Researcher: The target is methylated-DNA--protein-cysteine methyltransferase, a DNA repair enzyme from Campylobacteraceae. The site spans helices and neighbouring loops, and the binder is a nanobody, numbered sequentially along its chain.

Target sequence: MQKSYMKTPVGNLEIMADEIGIREINFTNNFINLDTKNTHIKKCIKELNEYFSGNLREFSVNLHIVATQFQRSVYEALLCIKYGKTATYGDIAKMINLPKSYRAVGNANSKNKIPIIIPCHRIVSQNSIGGYSGGIEIKKFLLDLESKFN

Starting nanobody: QVQLQESGGGLVQAGGSLRLSCAASGRIATNYVMGWFRQAPGKEREFVAAIKWIFNSTYDADSVKGRFAISRDNAKNTVYLQMNSLKPEDTAVYYCAATRGSLRVRIPEAYAYWGQGTQVTVSS

Folding the sequences together gives this model.
Amino acid sequence: MQKSYMKTPVGNLEIMADEIGIREINFTNNFINLDTKNTHIKKCIKELNEYFSGNLREFSVNLHIVATQFQRSVYEALLCIKYGKTATYGDIAKMINLPKSYRAVGNANSKNKIPIIIPCHRIVSQNSIGGYSGGIEIKKFLLDLESKFN
Amino acid sequence: QVQLQESGGGLVQAGGSLRLSCAASGRIATNYVMGWFRQAPGKEREFVAAIKWIFNSTYDADSVKGRFAISRDNAKNTVYLQMNSLKPEDTAVYYCAATRGSLRVRIPEAYAYWGQGTQVTVSS
């Protein structure tokens, strides 16, 4: 398991990967200038820089996520929500053919180990922006960024 | 932006095996779905198999279940279709297809990119 850090407009990110792909992205106050030989981390940092500059709409970095079958269905549905668009928890539940599962969808969304790339920030409540694991200010920033560059 | 090239087609006796390959070039998004479809003369294009990139989840048509297996080589951006126990009714042009962010893996209209196709002929 290798890791590196990057500075972004929403604070520092810790990026963790193995030889297969990205394992975790964590919001952190820490920063260590680490040179990495991991090509997944290098690509992830490059694409995240492009994303925050408004120049990326779709990520192409490889991911290596361990998830339950239900979590996988939620994350696959999240990845169908296009840049600059949002969906409700109920919308996701319908997309995975389990329309009464909106609470479980919310739980799976909150356990997303790779935020931004798996776009959990694009799920909102019916009447509000809703919560976010990295904090509501980061969610607002990500949604505003995507809306601005559309 | 994505180009797909099939290979591995040919003539094979019934009961035999064949492996198709689909090489993808260009930028392959994290949420890609890649699939195989086939079209026999005078028939509509039909779903054969698909794989979702993010979790390697696979899907196959009932007509090929247990006989065909889709897989991928992430290092080479290549998808394979292993075809075993081939039957004359498997004779068709096989097309590789790809798309981003689709939950409708069995529907040809959901796929944005298509290869040129490769002929598979199964003789009795």

Modeller: All structures and outcomes here are computed predictions, not measurements. At the start, CDR1 lies along the target's Glu58 to Leu63 loop, CDR2 meets the helix bearing Glu76 and Leu79, and CDR3 reaches both.

Researcher: The first mutant has T99A and A110E, at CDR3 positions with no lasting target contact. What happens?

Modeller: Predicted binding is improved, and both edits enter the parent sequence, the best design so far. Neither new residue engages the target. Binder Asn31 gains a hydrogen bond to target Glu58, so the effect may be indirect, perhaps through loop shape.

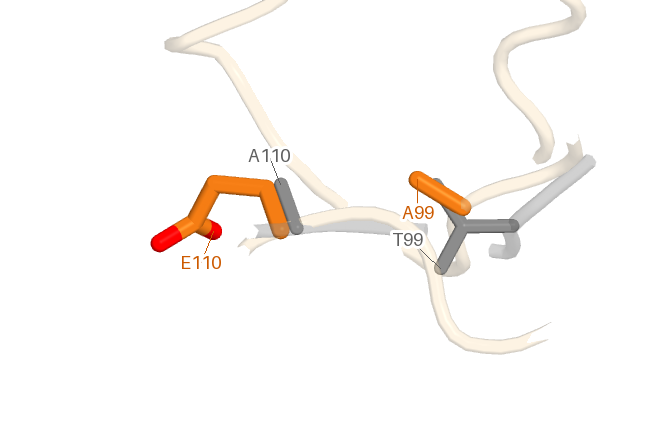
T99A and A110E, with no target residue near enough to draw; close-ups show old side chains in gray, new ones in orange and target residues in blue. Dashes in these pictures mark polar contacts in a single prediction; the text counts only contacts that most of the models share.

Researcher: What about R27G, Y32H and G101Y? In CDR1, Arg27 forms a salt bridge with target Glu47 and hydrogen bonds to Ser60 and the Glu58 backbone, while Tyr32 grazes Glu58. Gly101 in CDR3 brushes target Leu79 and Cys80.

Modeller: Predicted binding is greatly reduced, so the parent sequence stays. Tyr101 rests against Leu79 and Cys80, and His32 remains marginal, but Gly27 loses all of arginine's contacts, and binder Asn31 its bond to Glu58. Losing the arginine is the likeliest cause, though the edits are not separated.

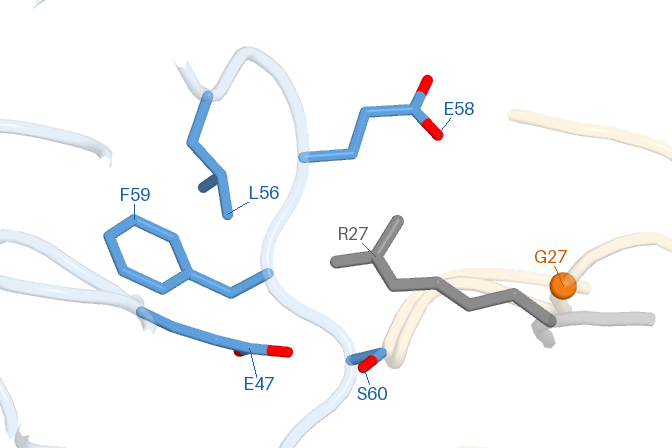
R27G beside target Glu47, Glu58 and Ser60.

Researcher: And G101N alone, at that glycine near target Leu79 and Cys80?

Modeller: This leaves predicted binding essentially unchanged, and the mutant is set aside. Asn101 contacts Cys80 and hydrogen bonds to the Leu79 backbone, while the binder's Arg72 bonds to target Asn62. Binder Asn31 loses its own bond to Leu79, so the gains and loss may cancel.

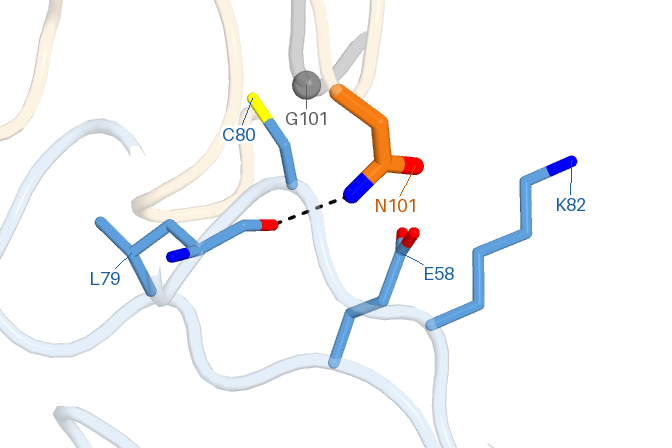
G101N with target Glu58, Leu79, Cys80 and Lys82.

Researcher: Next come I28V, F55Y and R100K. Binder Ile28 skims target Ser60, Phe55 in CDR2 sits against target Ile65, Arg72, Tyr75 and Glu76, and Arg100 in CDR3 makes a salt bridge with target Glu58.

Modeller: Predicted binding is sharply reduced, and none is kept. The nanobody cannot be placed reliably, so there are no new contacts to interpret. Tyrosine's hydroxyl may fit poorly in the phenylalanine's niche, or the shorter lysine may reach Glu58 less well.

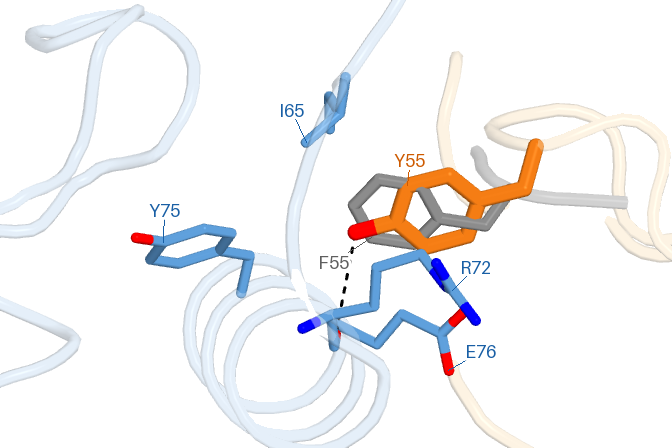
F55Y among target Ile65, Arg72, Tyr75 and Glu76.

Researcher: What does I28K do, given that this CDR1 isoleucine only skims target Ser60?

Modeller: It is dropped, with predicted binding greatly reduced. Lys28 has the same faint contact, but binder Arg27 loses its hydrogen bond to target Ser60, Asn31 its bond to target Glu58, and Ile54 its contact with target Ile118. The isoleucine probably supports the loop shape that positions other residues.

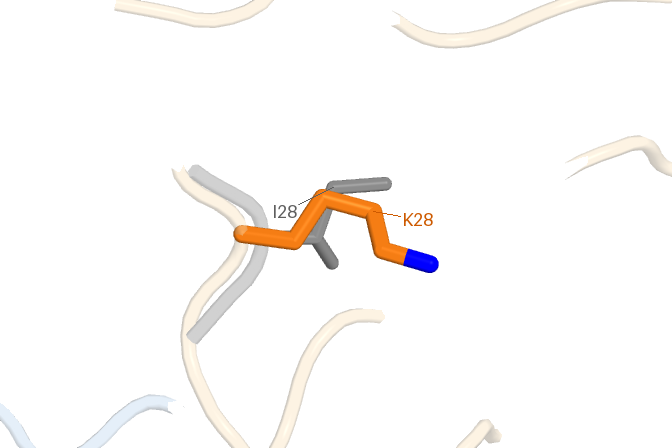
I28K, with no target residue close enough to show.

Researcher: Consider T30M with F55D. Thr30 in CDR1 hydrogen bonds to the target backbone at Phe59 and Val61 and touches Leu63. Binder Phe55 occupies its niche by target Tyr75.

Modeller: Predicted binding is reduced by a wide margin, and the parent sequence stands. No dependable binding arrangement emerges. Aspartate would replace an aromatic surface with a negative charge near target Glu76, a plausible penalty, although methionine may also fit badly.

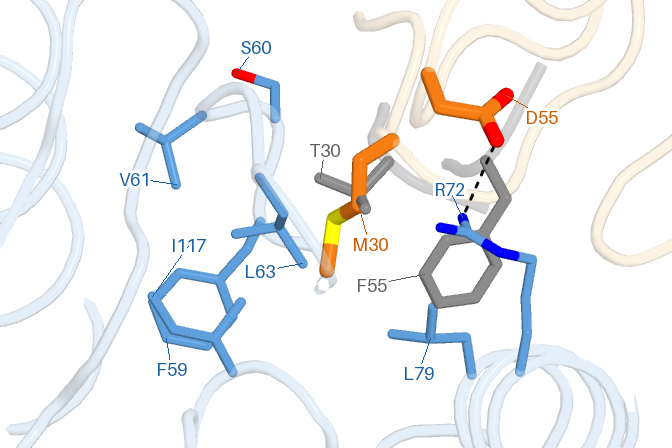
T30M and F55D with target Phe59, Val61, Leu63 and Arg72.

Researcher: Suppose the same threonine, with its bonds to target Phe59 and Val61, is changed alone, as T30I.

Modeller: Predicted binding is improved, and T30I is carried forward. Ile30 retains the backbone-to-backbone bond with Phe59 and nestles against target Phe59, Ser60 and Leu79. Threonine's other hydrogen bonds go, as does binder Asn31's bond to Leu79. The branched, nonpolar side chain seems to fit well enough to outweigh those losses.

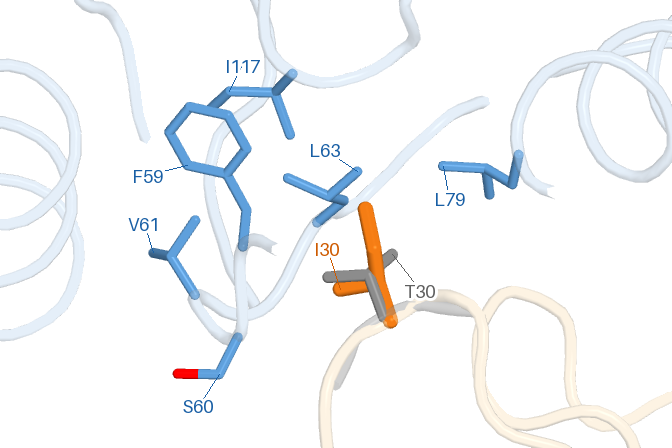
T30I beside target Phe59, Ser60, Val61 and Leu79.

Researcher: How about K52F and I54M in CDR2? Lys52 forms a salt bridge with target Glu76, and Ile54 leans on target Leu79.

Modeller: Here predicted binding is reduced, so neither is adopted. Phe52 contacts target Glu76, Leu79 and Cys80, Met54 meets Leu63 instead of Leu79, and binder Asn31 recovers its bond to Leu79. The salt bridge is gone, but the bulky ring or flexible methionine could equally be responsible.

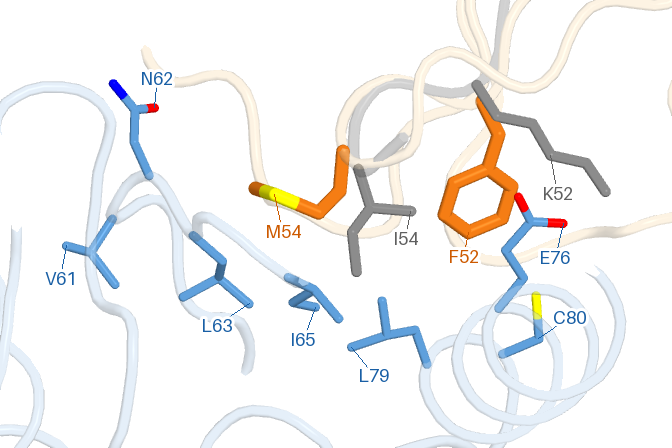
K52F and I54M with target Leu63, Glu76, Leu79 and Cys80.

Researcher: Take N31S, F55L and S102G. Binder Asn31 bonds to target Glu58 and touches Leu79, Phe55 lies between target Ile65 and the helix, and Ser102 in CDR3 grazes target Cys80.

Modeller: Predicted binding is strongly reduced, with no trustworthy placement, and all are discarded. Each edit shrinks a side chain, so lost surface contact is a reasonable guess, but no single edit can be blamed.

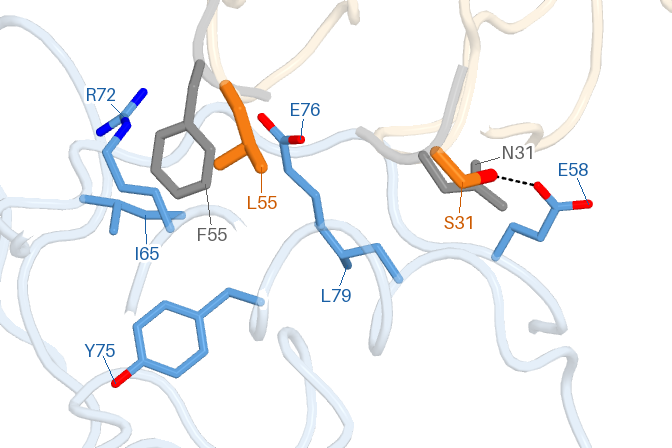
F55L and N31S with target Glu58, Ile65, Tyr75 and Leu79.

Researcher: What of S57T? Ser57 in CDR2 hydrogen bonds to target Glu76.

Modeller: Predicted binding is about unchanged, and serine stays. Thr57 makes the same bond, suggesting that either hydroxyl serves and the extra methyl adds little.

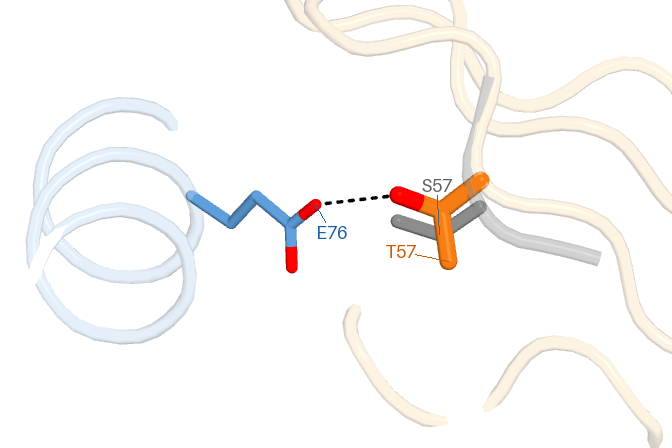
S57T next to target Glu76.

Researcher: Now A99S, S102P and A112D, all in CDR3. Neither alanine has a lasting target contact, and Ser102 just reaches target Cys80.

Modeller: The parent sequence is retained, as predicted binding is greatly reduced. Pro102 presses against Cys80, binder Ile30 gains target Leu63, and binder Arg72 and Asn74 bond to target Asn62. However, binder Leu103 leaves target Glu76 and Ala77, and Asn31 loses its bond to target Glu58. Proline's rigid backbone may distort CDR3, though the other edits could contribute.

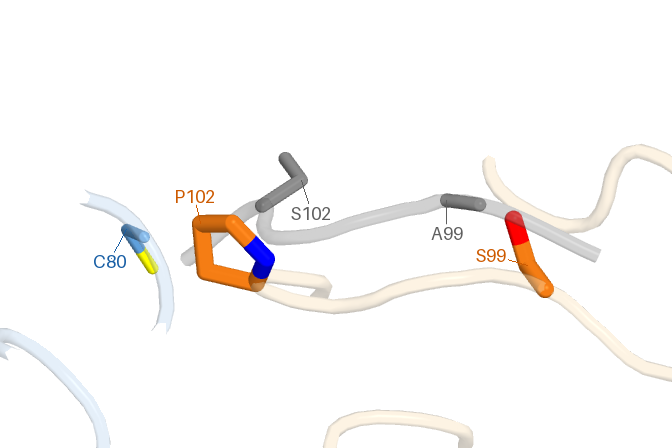
S102P and A99S with target Cys80.

Researcher: Another mutant combines A29T, K52L and G101N. Ala29 in CDR1 touches target Glu58, Lys52 pairs with target Glu76, and Gly101 brushes target Leu79 and Cys80.

Modeller: Predicted binding is improved, and all three join the parent sequence. Thr29 hydrogen bonds to Glu58 and contacts target Phe59. Leu52 lies against Glu76 without a salt bridge. Asn101 bonds to the Leu79 backbone and touches target Cys80 and Lys82. Binder Asn31 switches its hydrogen bond from Glu58 to the Leu79 backbone, and Ile54 gains target Leu63. Since G101N alone was neutral earlier, the benefit probably comes from the other edits or the combination.

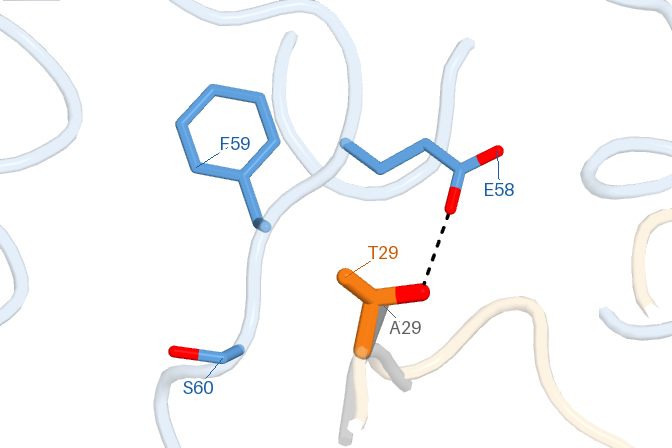
A29T beside target Glu58, Phe59 and Ser60.

Researcher: What follows from T29E, replacing the threonine that bonds to target Glu58 and touches Phe59?

Modeller: Predicted binding is sharply reduced, so threonine remains. Glu29 puts a negative charge beside Glu58, and the nanobody shifts. Binder Arg100 loses its salt bridge, and Asn31 loses both its Glu58 contact and its bond to target Leu79. Charge repulsion is the likely trigger.

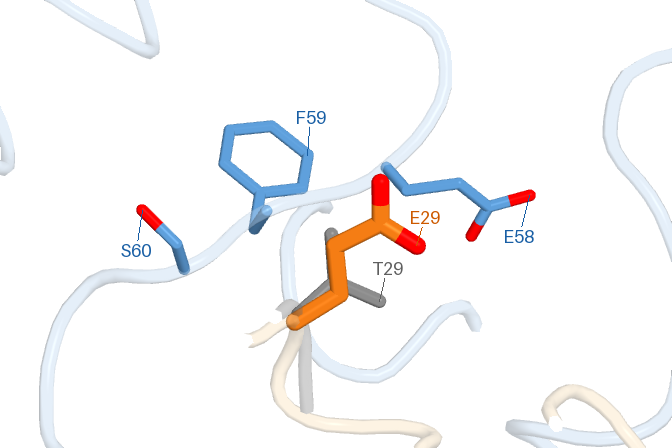
T29E beside target Glu58, Phe59 and Ser60.

Researcher: And L103I? Leu103 in CDR3 rests on target Glu76, Ala77 and Cys80.

Modeller: With predicted binding effectively unchanged, leucine is kept. Ile103 holds those contacts and adds target Met95, so this patch appears to accept either nonpolar shape.

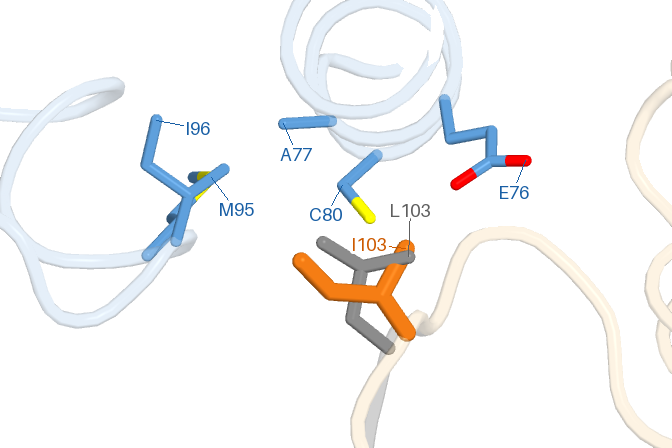
L103I with target Glu76, Ala77, Cys80 and Met95.

Researcher: How do I30V, F55E and L103V fare? Binder Ile30 contacts target Phe59, Ser60 and Leu79, while binder Phe55 and Leu103 both meet the helix around Glu76.

Modeller: Predicted binding is greatly reduced, and the edits are rejected. The nanobody's position is too uncertain to assign contacts. Glutamate may be repelled by Glu76, and both valines offer less nonpolar surface.

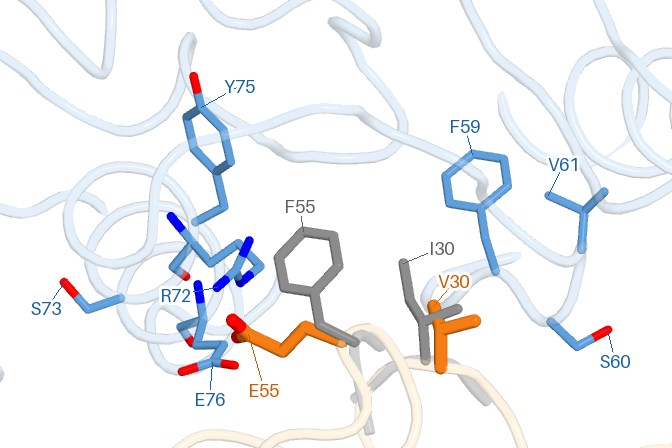
I30V and F55E, overlaid on the earlier design's pose, with target Phe59, Ser60, Arg72, Tyr75 and Glu76.

Researcher: Which design comes out best overall?

Modeller: The one carrying A29T, T30I, K52L, T99A, G101N and A110E. Its predicted binding is greatly improved over the start, and its interface is modelled with confidence.

Final nanobody: QVQLQESGGGLVQAGGSLRLSCAASGRITINYVMGWFRQAPGKEREFVAAILWIFNSTYDADSVKGRFAISRDNAKNTVYLQMNSLKPEDTAVYYCAAARNSLRVRIPEEYAYWGQGTQVTVSS

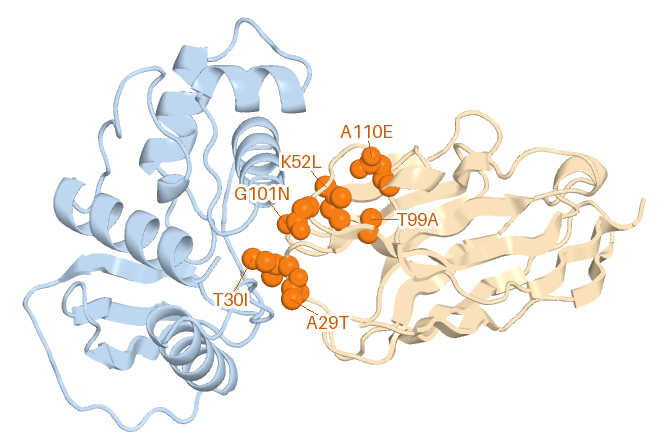
The final complex, with the target in pale blue, the binder in pale orange and side chains that differ from the start as orange spheres.

Researcher: So what does this target want from a binder?

Modeller: Around the target's acidic Glu47 and Glu58, the predictions favor positive charges and hydrogen bond donors, supplied by binder Arg27, Arg100 and Thr29. Around target Phe59, Leu79 and the helix face, they favor nonpolar side chains: binder Ile30, Leu52, Ile54, Phe55, and leucine or isoleucine at 103. Binder Asn31 and Asn101 hold the Leu79 backbone, and a hydroxyl at 57 meets target Glu76.

They most clearly disfavor glutamate at binder position 29 and lysine at 28, despite the latter's slight contact. Replacing Phe55, removing Arg27 or putting proline at 102 also looks risky, although those edits appear only alongside others.